# Changing a minibinder against peptide-methionine (R)-S-oxide reductase

The target is a bacterial peptide-methionine (R)-S-oxide reductase.

Target sequence: MAGTDKPSIDKSTTEWKQELSPTQYRVLREHGTERPGSSPLNDEKRDGQFLCAGCGQPLYSSETKYESGSGWPSFWAPLPDAVATSTDYKLAYPRVEVHCARCEGHLGHVFEDGPQPTGLRFCMNGAAMTFVPEEEESESKTT

Starting binder sequence: QPYYDYKKMEVEDVITLAMDGNIKLLRRYLRYAGGNPEEVAERLLRAVRRKIRRSDGDDRWMLENVEKMARRVLKELLAQ

Co-folded model of the target and the binder:
């Protein structure tokens, strides 16, 4: 009987290009950065979760989203085990790159200029994520 | 958070750090780098515009965002 390990996401370049929009592919697979202010997720205020656009893994709760003024969707903490980091040495100072822990798609960077409780700003490309709103129970108040 | 001596920072270094979206840095720089936030912002914006003219691709978008953030911060500081 074959093993029961959950497979990692293992897709070819061709498969990724077929499944992702050009903008999603450029960000998730080519480490691109979307234009500041371009994502509708900057203005997303509803309760819900932000999922990896590549593999659907939940990455952030709306509870940690905040207005940073940066032009990109910003969060002060990820969901547990949702993301991993690497050190980016390409600039005059090191940056901490953030990627999806499941499919390794590039998401953005994390900085130390964020709000309490963490002091962190997870600065995410909106094109790397999709938003799933929670069900709104308050609108069903019928007596 | 790193300590900066804002009066001694080079404008180009401020711009480089702000390209990562650090609006808190810009606010502190405009407030503390000189005696007049408007004059500090003028020098910063002239430098940003020079860099924009020599830039392309993602750097251009990030520099244009630095310009946008700096104008917003100046407006906020003058309204106080």
């Amino acid at each position: 009987m074959a093993g029961t390990d959950k497979p990692s996401i293992d897709k070819s370049t061709t498969e990724w290009k077929q499944e992702l929009s050009p903008t999603q592919y450029r960000v998730l697979r080519e480490h691109g950065t979307e234009r500041p202010g371009s994502s509708p997720l900057n203005d997303e205020k509803r309760d819900g979760q932000f999922l990896c656009a590549g593999c659907g893994q939940p990455l952030y709760s709306s509870e940690t989203k905040y207005e940073s003024g940066s032009g990109w969707p910003s969060f002060w903490a990820p969901l547990p085990d949702a993301v991993a980091t690497s050190t980016d040495y390409k600039l005059a100072y090191p940056r901490v790159e953030v990627h999806c822990a499941r499919c390794e798609g590039h998401l953005g960077h994390v900085f130390e200029d964020g709000p309490q409780p963490t002091g962190l700003r997870f600065c995410m490309n909106g094109a790397a994520m999709t938003f799933v709103p929670e069900e709104e129970e308050s609108e069903s108040k019928t007596t | 958070q790193p300590y900066y001596d804002y009066k001694k920072m080079e404008v180009e270094d401020v711009i480089t750090l702000a390209m990562d979206g650090n609006i808190k840095l810009l606010r502190r720089y405009l407030r503390y780098a000189g005696g007049n936030p408007e004059e500090v912002a003028e020098r910063l914006l002239r430098a940003v515009r020079r860099k924009i003219r020599r830039s392309d691709g993602d750097d251009r978008w990030m520099l244009e965002n630095v310009e946008k953030m700096a104008r917003r911060v100046l407006k906020e500081l003058l309204a106080q």

All structures and changes in binding described here are predicted rather than measured.

## G21→D and N65→L

Q: The binder's loop residue G21 grazes target S70, W72 and R121. Its N65, in helix 4, rests against target P36 and hydrogen-bonds to the S70 backbone. Does the variant with G21→D and N65→L lose affinity?

A: Yes, predicted affinity falls sharply, and no reliable bound arrangement emerges. Crowding at position 21 or loss of the asparagine's hydrogen bond could be responsible. The starting design remains the parent, the best design so far on which each variant is built.

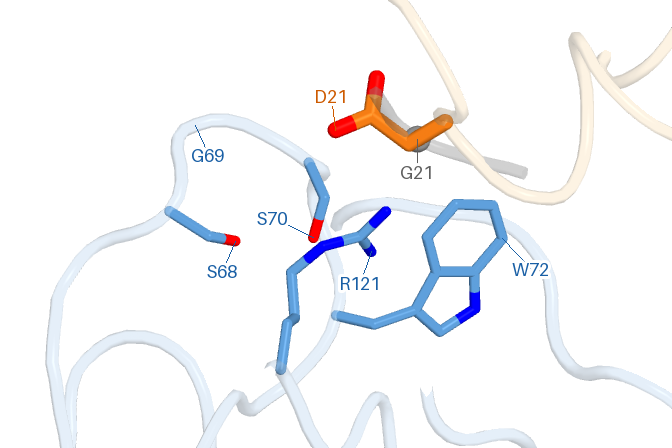
G21→D is shown near target S68, G69, S70, W72 and R121, with the old side chain gray, the new one orange and target residues blue. Only one of the repeated predictions is pictured each time, with dashes for its possible hydrogen bonds; a bond that most other predictions lack is treated as absent in the text.

## G21→T and E64→Y

Q: Binder G21 lightly contacts target S70, W72 and R121, while E64 in helix 4 forms a salt bridge with target R35. Any binding benefit from G21→T with E64→Y?

A: None. The pair is a large predicted liability, and the binder's placement becomes uncertain. Both variants that replace G21 fare badly, suggesting that this loop needs glycine's small size or flexibility, although neither changes it alone.

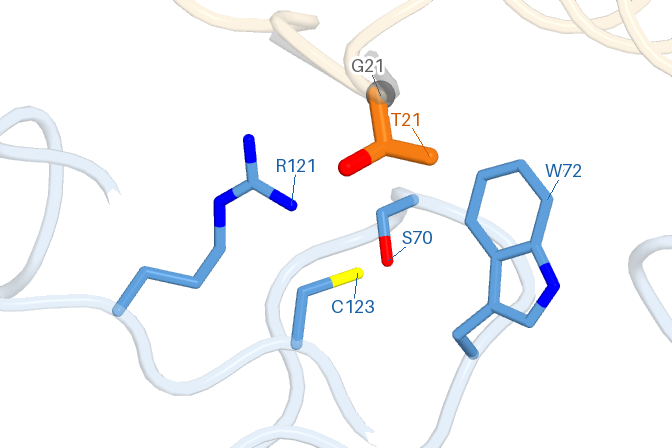
G21→T is laid onto the parent's pose, beside target S70, W72, R121 and C123.

## D58→E and N65→G

Q: In binder helix 4, D58 forms a salt bridge with target R26, and N65 contacts target P36 and the S70 backbone. If the binder carried D58→E and N65→G, would its binding get stronger?

A: No, it is predicted to weaken instead. E58 keeps the salt bridge, lies against target G32 and T33, and hydrogen-bonds to the T33 backbone. G65 makes no lasting contact, however, and binder L17 loses touch with target Y93. Glycine is the likelier cause, since it removes the asparagine's interactions and tends to destabilize helices.

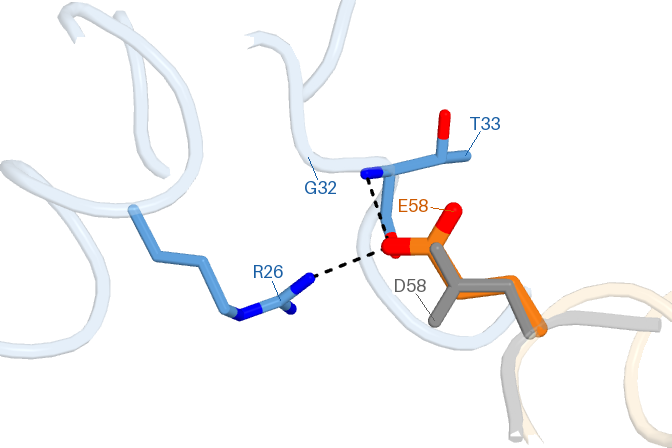
D58→E is shown with target R26, G32 and T33.

## N22→H and D58→W

Q: The binder's loop residue N22 sits against target D113 and hydrogen-bonds to it, while binder D58 pairs with target R26. Do N22→H and D58→W weaken binding?

A: Yes, the predicted loss is large, and no dependable complex is modelled. Tryptophan cannot supply the negative charge that complements R26, and histidine may not reproduce the bond to D113. Either change could be at fault.

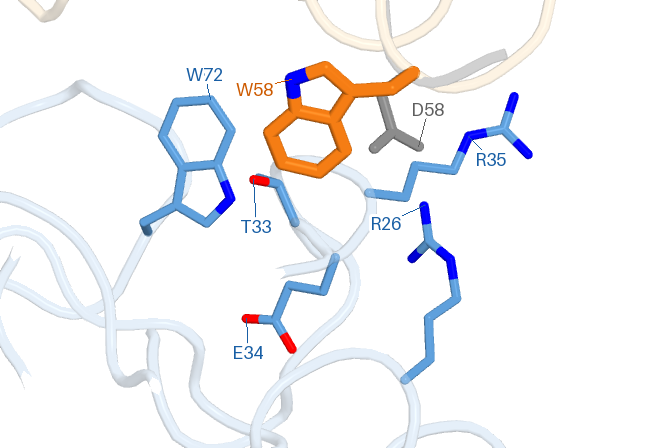
D58→W is laid onto the parent's pose, near target R26, T33, E34, R35 and W72.

## D20→P and I23→L

Q: The binder's loop residue D20 hydrogen-bonds to target Y93, forms a salt bridge with R95, touches F111 and makes a backbone hydrogen bond to R121. Binder I23, in helix 2, brushes target S68 and G69. Do D20→P and I23→L bring about stronger binding than the parent's?

A: No, modelled binding weakens greatly, and the new contacts cannot be assigned. Proline removes the charge and constrains the backbone, which probably disrupts this closely engaged loop. A contribution from L23 cannot be excluded.

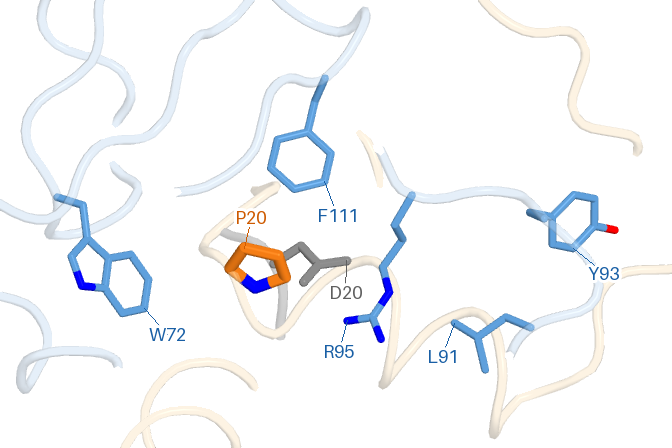
D20→P is shown with target W72, L91, Y93, R95 and F111.

## D20→A and I23→V

Q: Binder D20 engages target Y93, R95, F111 and R121, while binder I23 just reaches target S68 and G69. Does the variant with D20→A and I23→V lose affinity?

A: Yes, much of the predicted affinity is lost, with no convincing placement on the target. Alanine lacks proline's backbone restrictions, so the missing carboxylate is a plausible common cause, though position 23 changes in both variants too.

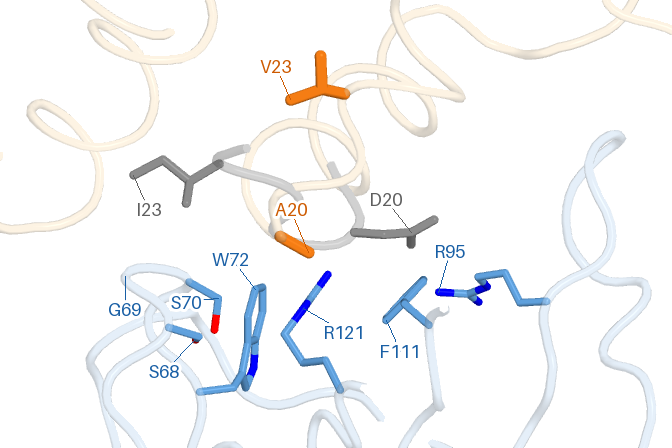
D20→A and I23→V are shown with target S68, G69, S70, W72, R95, F111 and R121.

## I15→V

Q: Binder I15, in helix 1, has no persistent contact with the target. Any binding benefit from I15→V?

A: Yes, a predicted benefit. V15 makes no persistent contact either, so the contacts do not explain the gain. The smaller side chain may adjust how the binder's helices fit together. This variant becomes the parent.

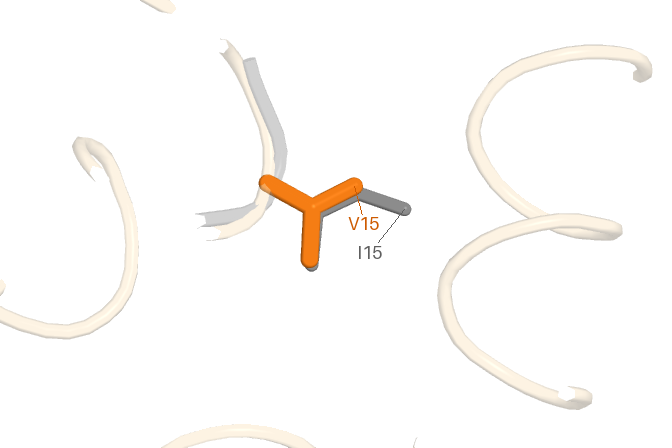
I15→V is shown with no target residue close enough to draw.

## T16→V

Q: Binder T16, in helix 1, lies against target Y93. If the binder carried T16→V, would its binding get stronger?

A: No, predicted binding stays about the same. V16 also meets Y93. Valine resembles threonine in shape but has no hydroxyl, suggesting that this group contributes little here. The parent keeps T16.

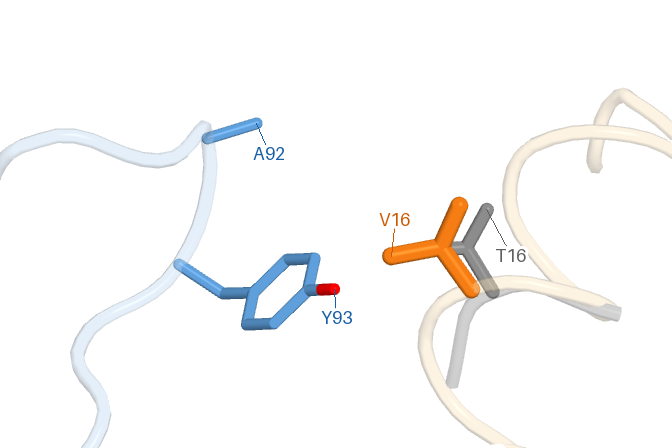
T16→V is shown beside target A92 and Y93.

## D58→E and N65→D

Q: In this parent, binder D58 pairs with target R26, touches T33 and hydrogen-bonds to its backbone. Binder N65 meets target P36 and the S70 backbone. Do D58→E and N65→D weaken binding?

A: Yes, severely in the prediction, which leaves the bound position unresolved. Asparagine can donate a hydrogen bond to a backbone carbonyl, whereas charged aspartate cannot. That makes position 65 the likelier source, consistent with the losses in the variants carrying leucine or glycine there.

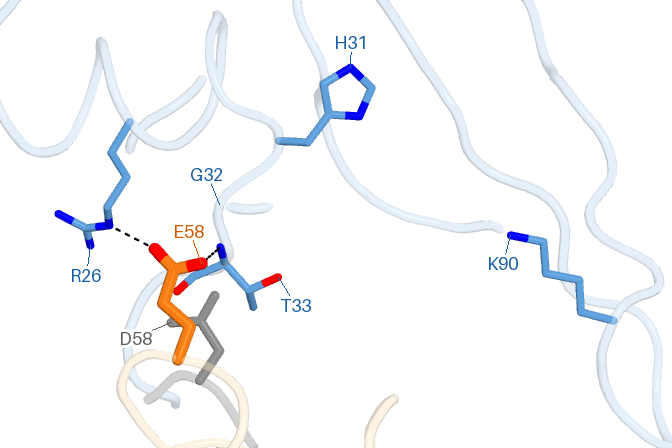
D58→E is shown with target R26, H31, G32, T33 and K90.

## I23→V and V48→A

Q: Binder I23 now rests against target G69, while V48 in helix 3 has no sustained target contact. Do I23→V and V48→A bring about stronger binding than the parent's?

A: Yes, stronger binding is predicted. V23 still meets G69, A48 makes no sustained contact, and binder K24 gains a hydrogen bond to the target's G114 backbone. The smaller side chains may let the binder settle more favorably, but their effects cannot be separated. Both changes are carried forward.

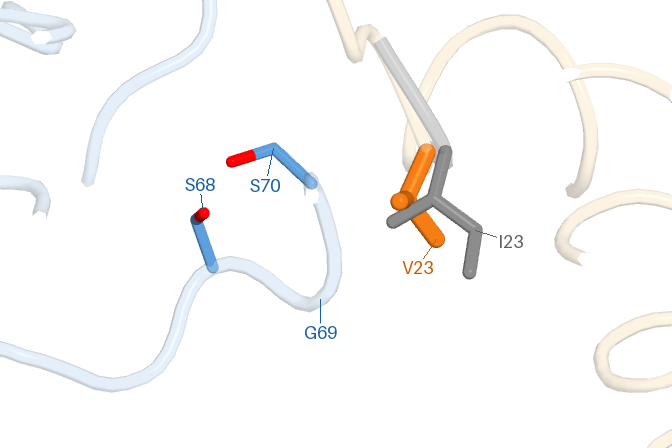
I23→V is shown with target S68, G69 and S70.

## L17→I and R72→Q

Q: Binder L17, in helix 1, leans on target Y93. Binder R72, in helix 4, hydrogen-bonds to the target's G69 backbone. Does the variant with L17→I and R72→Q lose affinity?

A: Yes, computed affinity drops steeply. I17 still touches Y93, but Q72 has no stable target contact. Glutamine may be too short to reach the backbone as arginine does, although isoleucine's different branching could also carry a cost.

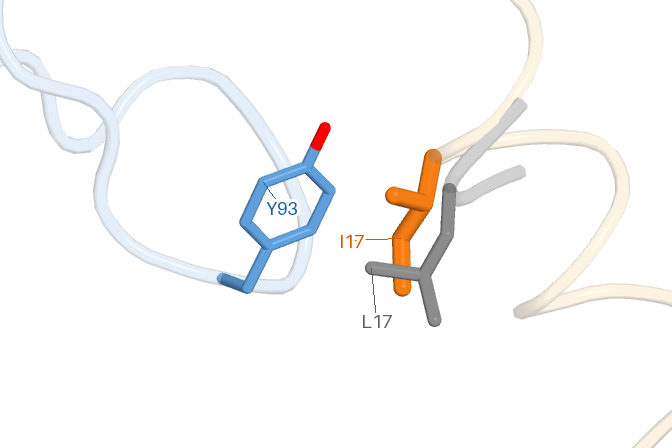
L17→I is shown beside target Y93.

## L17→M

Q: Binder L17 sets its nonpolar side chain against target Y93. Any binding benefit from L17→M?

A: No benefit and no harm are predicted. M17 maintains the contact, suggesting that a flexible nonpolar side chain serves about as well as leucine beside this tyrosine. The parent keeps L17.

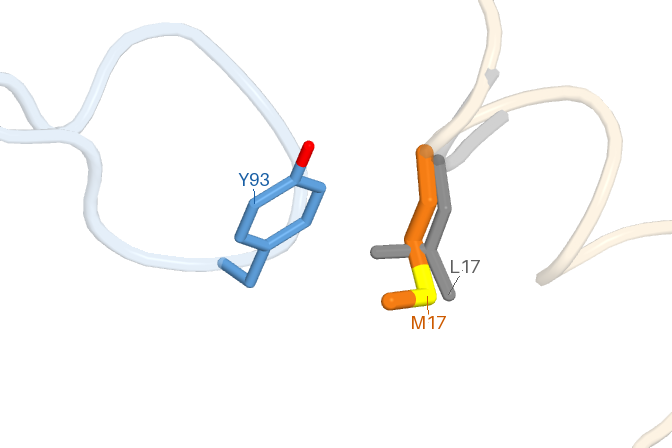
L17→M is shown beside target Y93.

## Q1→F and D20→Y

Q: Q1, at the binder's N-terminus, touches target D113. Binder D20 contacts target Y93, R95, F111 and R121. If the binder carried Q1→F and D20→Y, would its binding get stronger?

A: No, it is expected to weaken greatly, and the binder cannot be placed reliably. Tyrosine cannot replace the salt bridge to R95, a likely cost shared by the other replacements of D20. The effect of F1 alone is unknown.

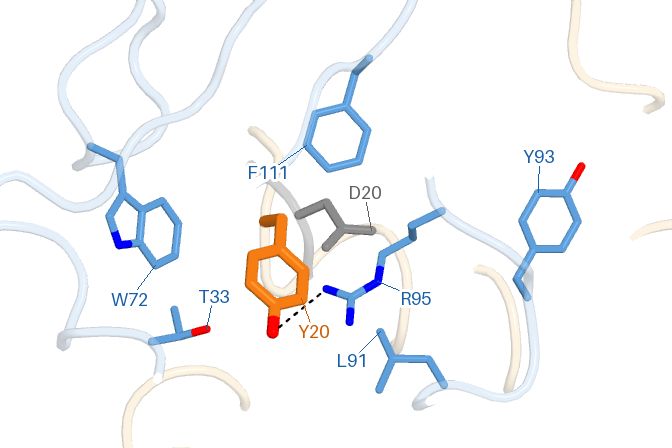
D20→Y is shown with target T33, W72, L91, Y93, R95 and F111.

## D58→E and M69→I

Q: Binder D58 forms a salt bridge with target R26 and contacts T33, including a hydrogen bond to its backbone. Binder M69, also in helix 4, sits against target S70. Do D58→E and M69→I weaken binding?

A: No, they strengthen predicted binding. E58 retains the aspartate's interactions and also reaches target G32, while I69 stays against S70. Glutamate's extra length may help, as may isoleucine's compact shape, but neither can take sole credit. The result does suggest that the earlier E58 variants suffer from losing N65. Both changes pass into the parent.

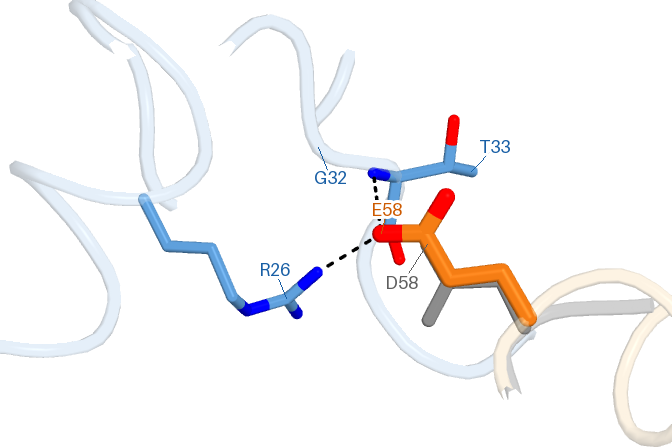
D58→E is shown beside target R26, G32 and T33.

## M62→L and E64→L

Q: In binder helix 4, M62 lies against target W72, and E64 now only grazes target R35. Do M62→L and E64→L bring about stronger binding than the parent's?

A: No, predicted binding weakens. L62 touches target P36 as well as W72, while L64 has no lasting contact. Leucine may fit the tryptophan less well than flexible methionine, or removing a negative charge near R35 may outweigh the added packing.

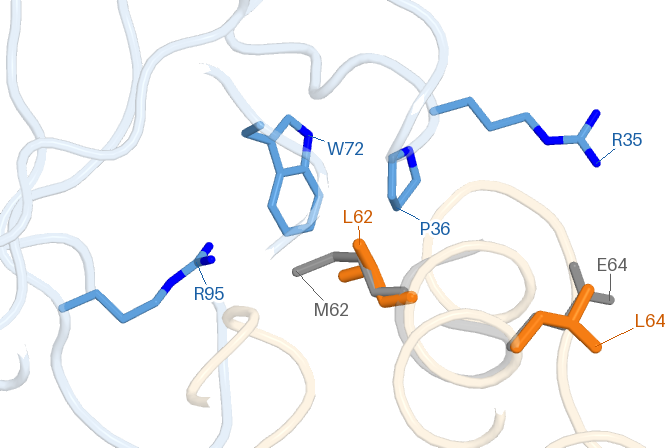
M62→L and E64→L are shown with target R35, P36, W72 and R95.

## T16→L

Q: In the current parent, binder T16 makes only glancing contact with target A92 and Y93. Does the T16→L variant lose affinity?

A: No, predicted affinity is preserved. L16 merely brushes Y93. Together with the valine result, this suggests a tolerant position at the interface's edge. The change is not carried forward.

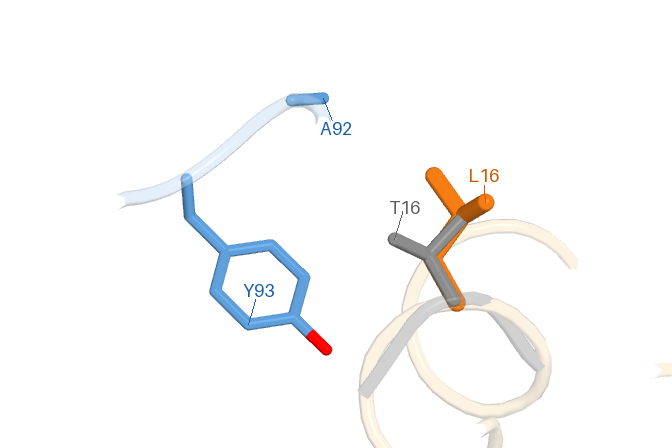
T16→L is shown beside target A92 and Y93.

## I69→H

Q: Binder I69 rests against target S70. Any binding benefit from I69→H?

A: None. It is a major predicted liability, even though H69 hydrogen-bonds to the backbone of target G69. The polar ring probably fits this loop less well than isoleucine or methionine, and the new bond may not repay the cost of shedding water.

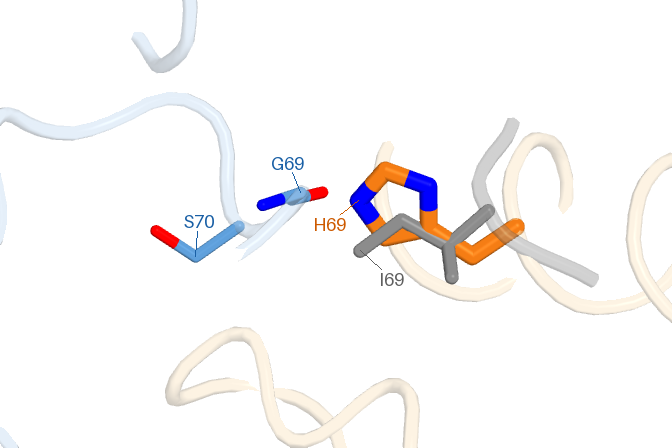
I69→H is shown with target G69 and S70.

## L17→F and D20→W

Q: Binder L17 touches target Y93, and binder D20 engages target Y93, R95, F111 and R121. If the binder carried L17→F and D20→W, would its binding get stronger?

A: No, modelled binding weakens instead. F17 makes no consistent contact. W20 lies against target L91, Y93, R95 and F111 and keeps the backbone bond to R121, but lacks aspartate's salt bridge and hydrogen bond to Y93. Binder D13 now touches and hydrogen-bonds to Y93, and binder G21 adds a backbone bond to R121. These gains apparently fall short of replacing what L17 and D20 provide, and the parent stands.

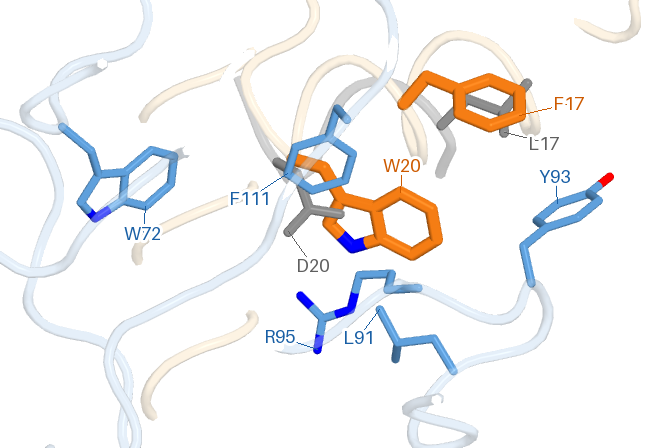
D20→W and L17→F are shown with target W72, L91, Y93, R95 and F111.

## I15→V, I23→V, V48→A, D58→E and M69→I together

The best design overall combines these changes. It is predicted to bind far better than the starting design, with a confidently modelled interface.

Final binder sequence: QPYYDYKKMEVEDVVTLAMDGNVKLLRRYLRYAGGNPEEVAERLLRAARRKIRRSDGEDRWMLENVEKIARRVLKELLAQ

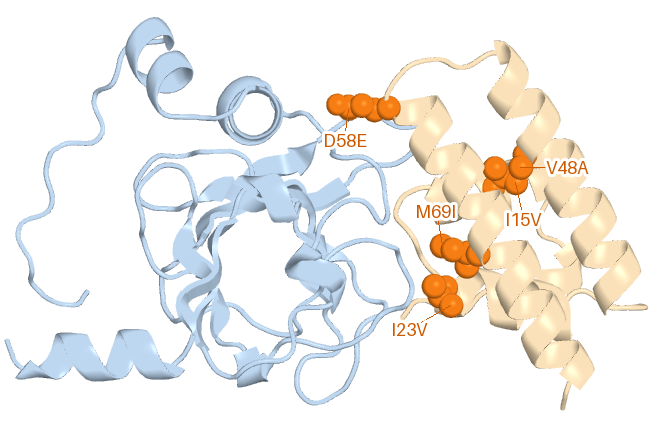
The whole final complex is shown with the target pale blue, the binder pale orange and side chains that differ from the start as orange spheres.

The predictions favor a binder that engages this target through the loop around position 20 and through helix 4. In the loop, they favor aspartate at 20, complementing target R95 and Y93, followed by glycine at 21. Binder N22 and K24 supply polar contacts with target D113. Nearby, leucine or methionine at 17 suits target Y93, while position 16 accepts threonine, valine or leucine.

Along helix 4, the favored design places an acid at 58 near target R26, tryptophan at 61 against target E34 and R35, and methionine at 62 against target W72. It meets the target's G69–S70 loop with hydrogen-bond donors, N65 and R72, and a nonpolar side chain at 69. Modest trimming is also favored: valine at 15 helps the prediction on its own, and valine at 23 with alanine at 48 helps as a pair.

The predictions argue most directly against histidine at binder position 69. They also discourage replacing D20, G21 or N65, shortening R72, losing the acid at 58, or putting leucine at both 62 and 64, though these warnings rest on paired changes. On this surface, they favor preserving charge pairs and hydrogen bonds to the target's backbone over trading them for more hydrophobic bulk.